Engineer: The target is a carrier domain-containing protein from Nocardia, possibly just one domain of it: MVQERIWGIVGQVCGAGYTEPAANFYELGGDSLLAGELMSALRKEFGVEVPMNLLFEAPDMGTFVNDAVLLVDSPRA

The starting design is an 87-residue minibinder: SKAMELVRKNAKEAEKVLEEILKEIGLENLSQDARDFLLAMIMDIIYLSLQGVKNIKVNLPPELKEIGEKIRKHPKGKKFVEEVLKQ

The predicted pose of the binder on its target:
């Protein structure tokens, strides 16, 4: 559910090529504008802070999305 | 690739350098969205420089273009990029 919604936002903001889990954001041609727009869209959709470095530290889009799902589903203490 | 490895290895330091520059130029109150765009700009510059691109054009929302240029030209920003490129 959350994972599908995040992949949907990636596809809507970045394009269908970015929904390939093994692909890397930069190797797909991603840039600073696209990265910022993706993070902004995720914050608006889920109301949580998704750190930009989650994207840069991920080896591929699948790792990024899985880590983002964990942040969205994290319980607040 | 080596360029991607250096981007990943230096992402946390890039964020630290950005925050230091923002403090020095009086822009600590920028939104998180603005900070994200500016961090991504720094990482783009590193990635493209490692790929051998010489005339790097950065993509930022229009309202951030002047701030981005201040950061790109800032001595701490230039020094950080140069240090990453030596790795």
């Amino acid at each position: 559910m959350v994972q599908e919604r995040i992949w949907g936002i990636v596809g809507q903001v970045c394009g269908a090529g970015y929904t390939e889990p093994a692909a890397n954001f930069y190797e797909l041609g991603g840039d600073s504008l696209l990265a910022g727009e993706l993070m902004s869209a995720l914050r608006k959709e889920f109301g949580v802070e998704v750190p930009m470095n989650l994207l840069f530290e991920a080896p591929d889009m699948g790792t990024f999305v899985n880590d983002a799902v964990l942040l969205v589903d994290s319980p607040r203490a | 690739s080596k360029a991607m490895e250096l981007v990943r290895k230096n992402a946390k330091e890039a964020e630290k350098v950005l925050e230091e520059i923002l403090k020095e130029i009086g822009l600590e109150n920028l939104s998180q969205d603005a900070r994200d765009f500016l961090l991504a700009m720094i990482m783009d510059i590193i990635y493209l420089s490692l790929q051998g691109v010489k005339n790097i054009k950065v993509n930022l929302p229009p309202e951030l273009k002047e701030i981005g240029e201040k950061i790109r030209k800032h001595p701490k920003g230039k020094k950080f990029v140069e240090e990453v490129l030596k790795q």

What does the site look like?

Analyst: All structures and outcomes here are computed, so experiments might show something different. The target offers a hydrophobic surface of Tyr26, Leu33, Met52 and Phe56, along with polar Asp31, Ser32 and Arg43. The binder's second helix lies across it, with Asp33 and Asp36 forming salt bridges to target Arg43. Its first helix reaches target Asn24, Asn53, Glu57 and Pro59, and a loop covers target Leu33.

Engineer: Would you expect the binder substitutions M43F and G77L to destabilise the complex?

Analyst: Yes, it is likely destabilised. Binder Met43, in the second helix, rests against target Phe56, while Gly77, in the binder's fourth helix, has no steady contact. The variant cannot be placed reliably, so its contacts offer no explanation.

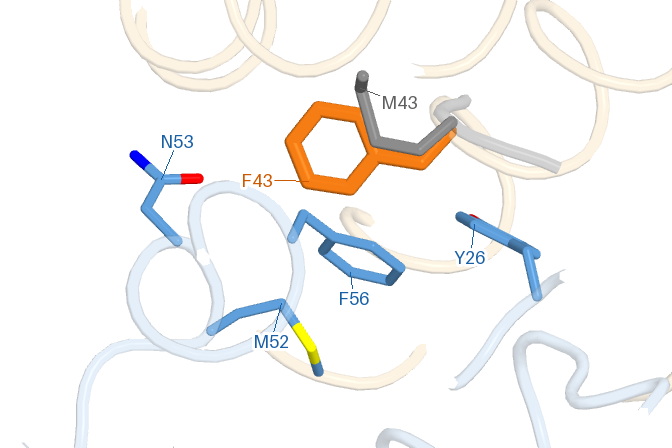
M43F near target Tyr26, Met52 and Phe56, with the old side chain gray, the new one orange and target residues blue. Only one of the repeated predictions is pictured each time, with dashes for its possible hydrogen bonds; some don't hold up in repeat predictions, and the text doesn't count them.

Engineer: Is D36Q with L60A predicted to improve on the incumbent, which is still the starting design?

Analyst: No, it is a large step backward, with no dependable binding pose. Glutamine lacks the charge that pairs binder Asp36 with target Arg43, which may matter. Binder Leu60 only grazes target Ser32 and Leu33, but shortening it could also unsettle its loop.

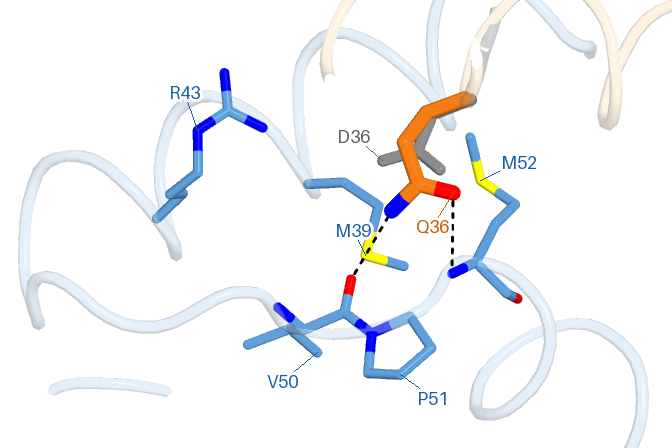
D36Q beside target Met39, Arg43 and Met52.

Engineer: Does M43F alone bind more tightly than the incumbent?

Analyst: No, less tightly in the prediction, and again the pose is uncertain. In this background, a rigid ring may fit against target Phe56 less easily than flexible methionine does.

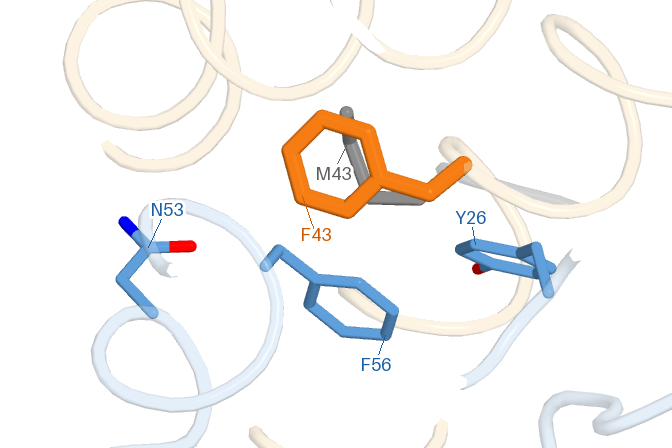
M43F with target Tyr26, Asn53 and Phe56.

Engineer: Would M4Y with M41Q destabilise the complex?

Analyst: No, it is likely stabilised a great deal, and this becomes the incumbent. In the binder's first helix, Met4 touches target Asn24 and Glu27. Tyrosine lies against target Asn24, Tyr26 and Pro59 and hydrogen-bonds to the backbone of Ala58. Binder position 41 only brushes target Ser32 before and after, so tyrosine seems the likelier contributor, though neither substitution is isolated.

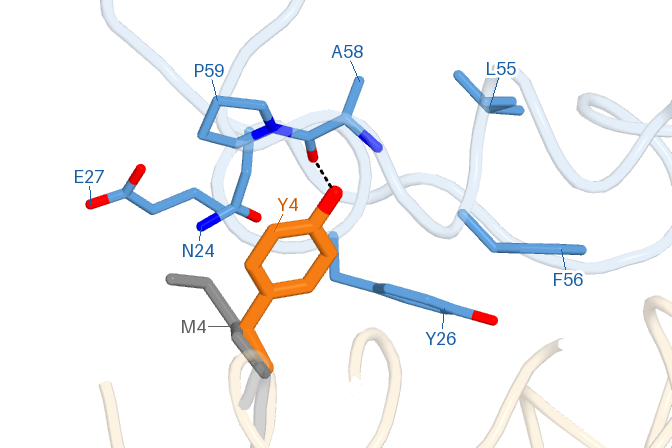
M4Y among target Asn24, Tyr26, Ala58 and Pro59.

Engineer: Is M43F predicted to be an improvement on this incumbent?

Analyst: Yes, an improvement, and it is kept. Binder Phe43 retains the contact with target Phe56 and adds a backbone hydrogen bond with Tyr26, while binder Ala40 gains contact with target Met52. The same substitution hurts the starting design, so M4Y and M41Q perhaps seat the binder in a way that accommodates the ring.

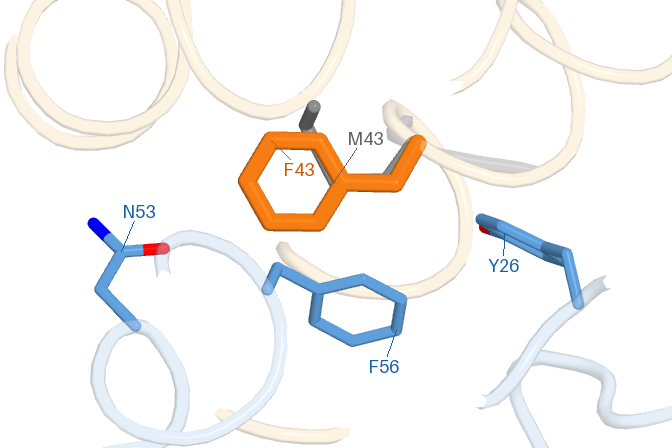
M43F alongside target Tyr26, Asn53 and Phe56.

Engineer: Does a design with Q32H, D33E and A40I bind more tightly?

Analyst: No, it is predicted to bind far less tightly, and it has no reliable pose. Binder Ala40 nestles against target Ser32, Met52 and Phe56, where branched isoleucine may not fit. Lengthening binder Asp33 could also disturb its bonds to target Ser40 and Arg43. Binder Gln32 has only marginal contact to lose.

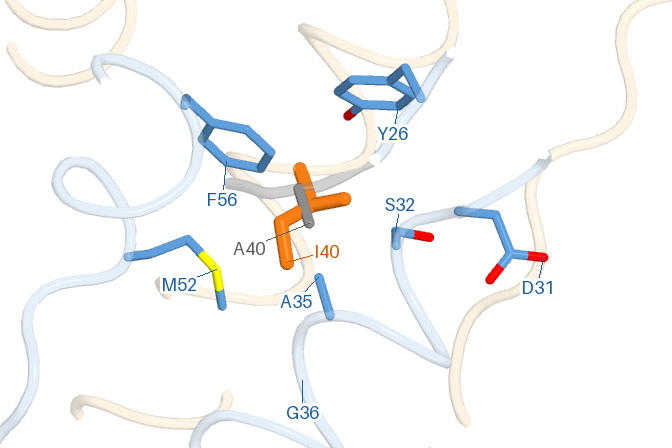
A40I facing target Ser32, Ala35, Met52 and Phe56.

Engineer: Would you expect R35K with I46L to destabilise the complex?

Analyst: No, stability likely stays about the same, and the incumbent remains. Both are conservative changes in the binder's second helix, with no steady target contact before or after. Binder Val7 loses touch with target Tyr26 and Phe56, apparently at little cost.

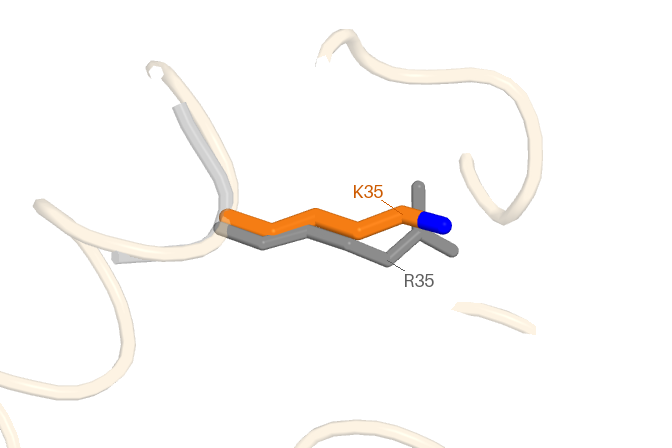
R35K, with no target residue close enough to draw.

Engineer: Is A40Q with P61F predicted to be an improvement?

Analyst: No, a large step backward, leaving the binder's placement unresolved. Glutamine puts a long polar side chain into the snug, mostly hydrophobic space around binder Ala40. Replacing binder Pro61 alters a contact with target Leu33 and frees the loop's backbone. Either could be responsible.

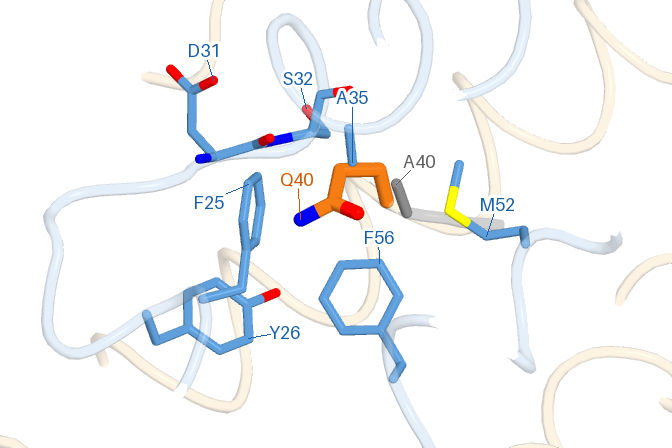
A40Q laid onto the earlier design's pose, near target Ser32, Met52 and Phe56.

Engineer: Does the design with L6K, I46L and G77L bind more tightly?

Analyst: Yes, more tightly as modelled, and all three carry forward. None of these positions steadily touches the target before or after, and binder Val7 and Lys12 even lose some packing, so the contacts don't explain it. Leucine favors a helix more than glycine does, so a steadier binder fold is one possibility.

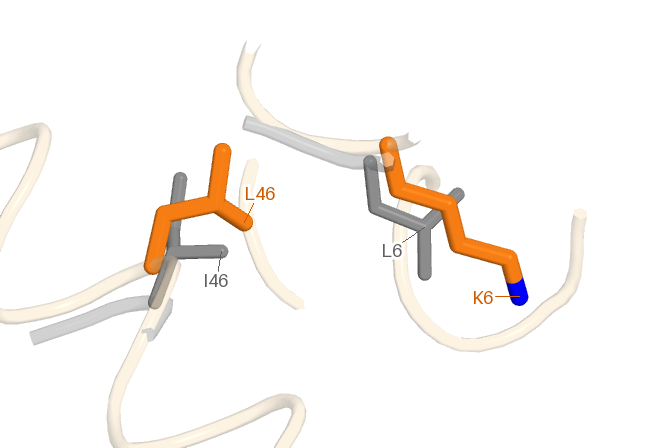
L6K and I46L, with no target residue near enough to show.

Engineer: Would Y4V with A40F destabilise the complex?

Analyst: Yes, it is likely destabilised severely, and no trustworthy pose emerges. Valine cannot reproduce the reach of binder Tyr4 or its hydrogen bonds to the target backbone at Leu55 and Ala58. Phenylalanine at binder position 40 probably crowds target Ser32 and Met52 as well.

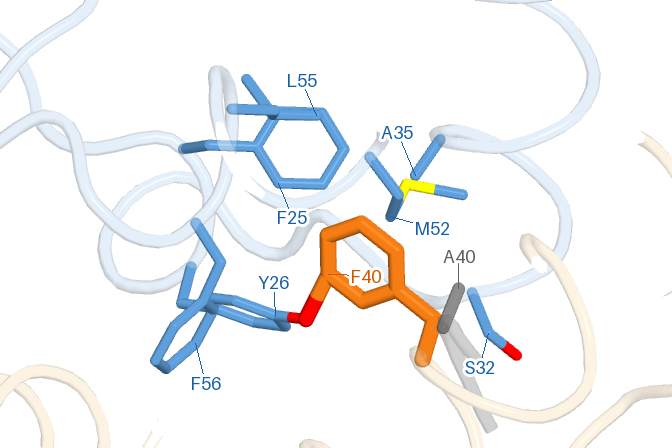
A40F among target Tyr26, Ser32, Met52 and Phe56.

Engineer: Is Q41Y with F43I predicted to improve on the incumbent?

Analyst: No, it is a step backward. Binder Phe43 lies against target Met52, Asn53 and Phe56, whereas isoleucine touches Tyr26 and Phe56. The backbone hydrogen bonds linking binder positions 43 and 44 with target Tyr26 disappear. Binder Tyr41 still only skims target Ser32, so I suspect the loss of the ring at 43, without being able to separate the two.

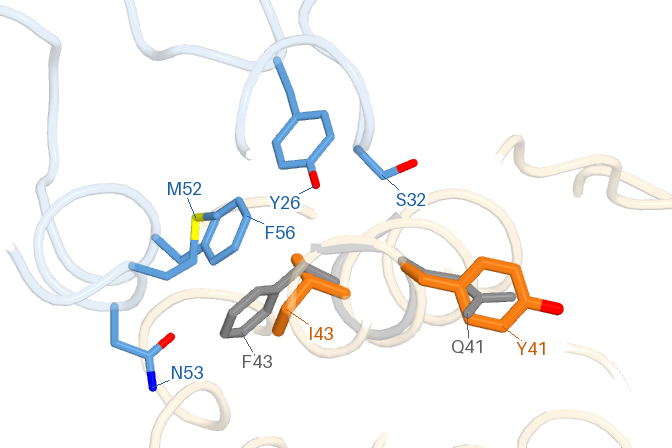
F43I and Q41Y with target Tyr26, Ser32, Met52 and Phe56.

Engineer: Does K12M with D36E bind more tightly?

Analyst: No, far less tightly by prediction, with no convincing pose. Both original residues form salt bridges, binder Lys12 with target Glu57 and binder Asp36 with target Arg43. Methionine removes the first charge. Glutamate keeps the second but holds it farther out, which may spoil the geometry.

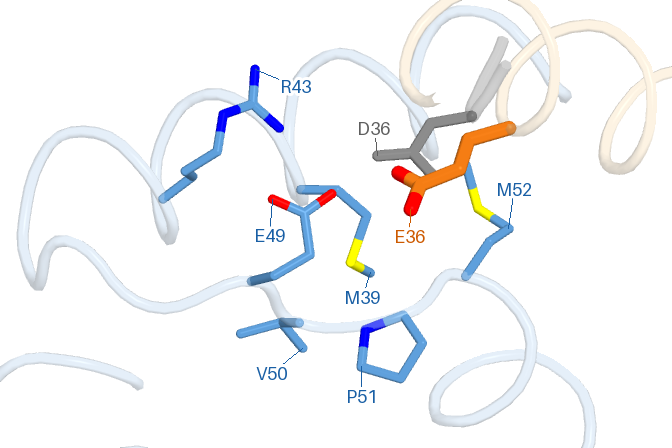
D36E near target Met39, Arg43 and Met52.

Engineer: Would you expect Y4N with F43A to destabilise the complex?

Analyst: Yes, it is likely destabilised greatly. Binder Asn4 reaches only target Asn24, and binder Ala43 only target Phe56. Binder Arg8 and Asp44 also lose hydrogen bonds to target Glu57 and Tyr26, respectively. That suggests the rings both cover target surface and help position nearby polar groups.

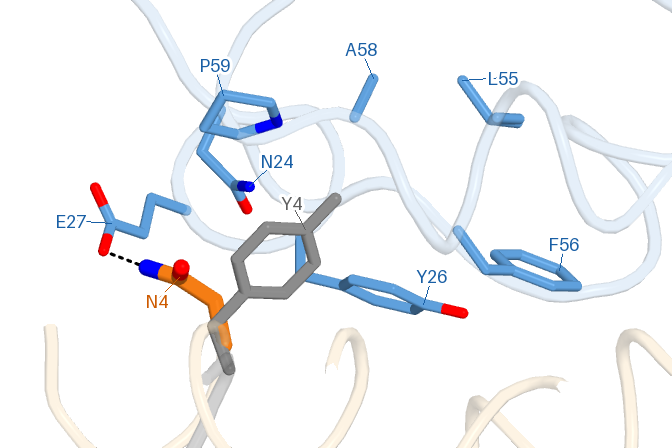
Y4N beside target Asn24, Tyr26, Ala58 and Pro59.

Engineer: Is Y4W with Q32P predicted to be an improvement?

Analyst: No, roughly equal, so the incumbent stays. Binder Trp4 lies against target Asn24, Tyr26 and Phe56 and hydrogen-bonds to the backbone of Ala58 and Pro59. Another aromatic with a hydrogen-bond donor can apparently do tyrosine's job. Binder position 32 stays on the fringe of target Arg43 and Glu49.

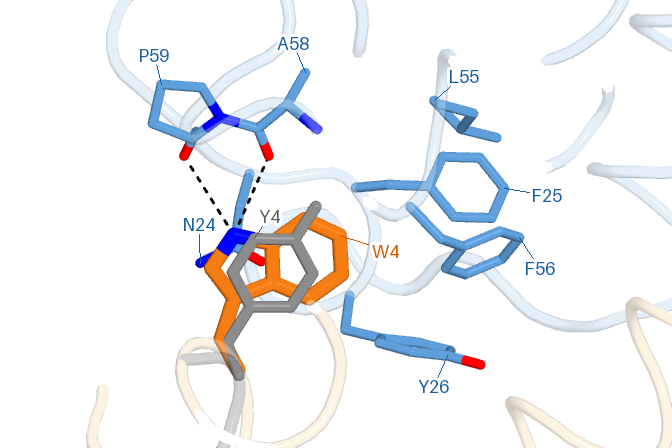
Y4W among target Asn24, Tyr26, Phe56 and Pro59.

Engineer: Does N59R with K65E bind more tightly?

Analyst: Yes, more tightly in the prediction, and both are kept. In the binder's loop, Asn59 hydrogen-bonds to target Asp31. Arginine makes that a salt bridge while retaining the contacts with target Ser32 and Leu33. The charge pairing is a plausible cause, although binder position 65, in the third helix and without steady target contact, could contribute indirectly.

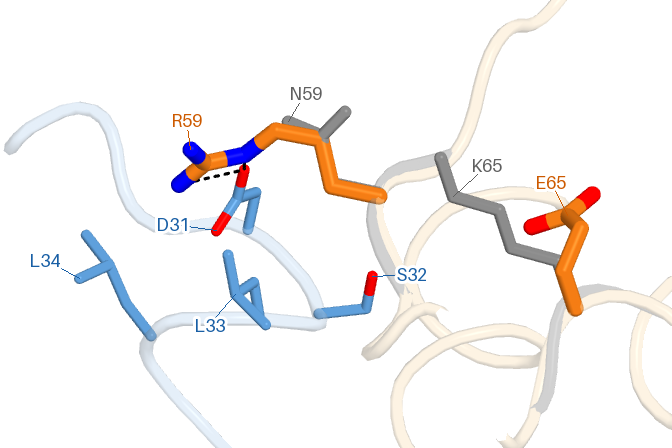
N59R and K65E, with target Asp31, Ser32 and Leu33.

Engineer: Would D36V with Y47F destabilise the complex?

Analyst: Yes, likely by a wide margin. Binder Val36 touches target Met39 and Met52, but the aspartate's salt bridge to target Arg43 is gone. Binder Phe47 meets target Tyr26 as the tyrosine does. The lost charge pair is therefore the stronger suspect, though the missing hydroxyl may also count.

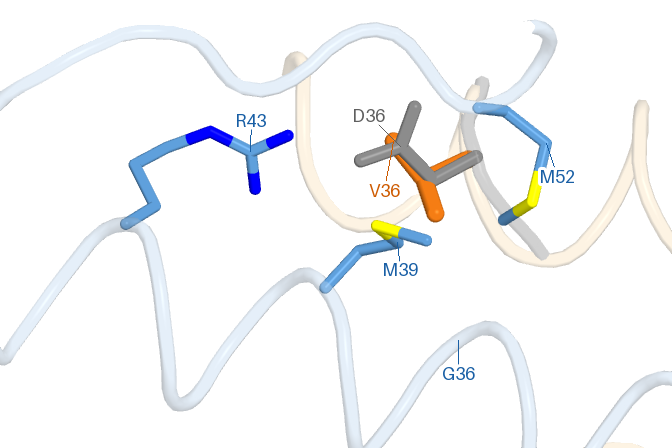
D36V facing target Met39, Arg43 and Met52.

Engineer: Is F37Y with A40L predicted to improve on the incumbent?

Analyst: No, it is a large step backward, without a credible pose. Binder Phe37 covers target Leu33, Gly36 and Glu37, where an added hydroxyl may be hard to accommodate. Leucine may also overfill the space binder Ala40 occupies against target Ser32 and Met52.

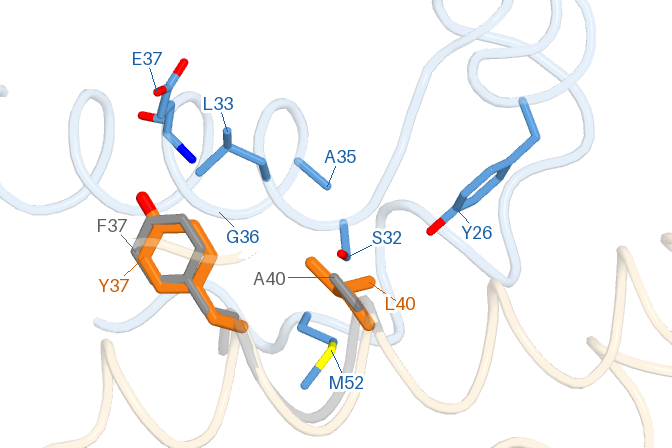
F37Y and A40L near target Ser32, Leu33, Gly36, Glu37 and Met52.

Engineer: Which design comes out best overall?

Analyst: The one carrying M4Y, L6K, M41Q, M43F, I46L, N59R, K65E and G77L. It is predicted to bind far better than the starting design, and its interface is modelled with confidence: SKAYEKVRKNAKEAEKVLEEILKEIGLENLSQDARDFLLAQIFDILYLSLQGVKNIKVRLPPELEEIGEKIRKHPKLKKFVEEVLKQ

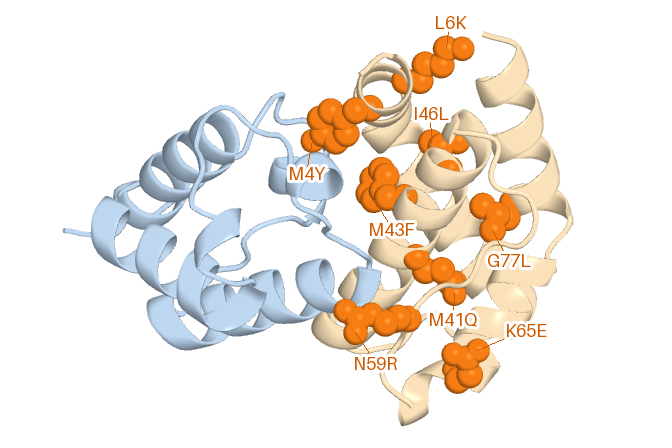
The whole final complex, with the target pale blue, the binder pale orange and side chains that differ from the start as orange spheres.

Engineer: What does this target want from a binder?

Analyst: The predictions favor a large aromatic with a hydrogen-bond donor at binder position 4, tyrosine or tryptophan, to meet target Tyr26 and the backbone around Ala58. They favor phenylalanine at binder position 43, against target Met52 and Phe56, though it helps only with M4Y and M41Q present. Designs with smaller replacements for these rings fare worse.

Around that core they favor complementary polar groups: binder Asp33 and Asp36 for target Arg43, and binder Arg59 for target Asp31. Binder Asp44 hydrogen-bonds to target Tyr26 and Ser32, though it is never varied, and binder Phe37 and Pro61 cover target Leu33.

They argue against enlarging binder Ala40 or replacing binder Asp36, even with glutamate. Every such design fares far worse, although each carries another substitution, so that advice rests on a repeated pattern rather than an isolated change.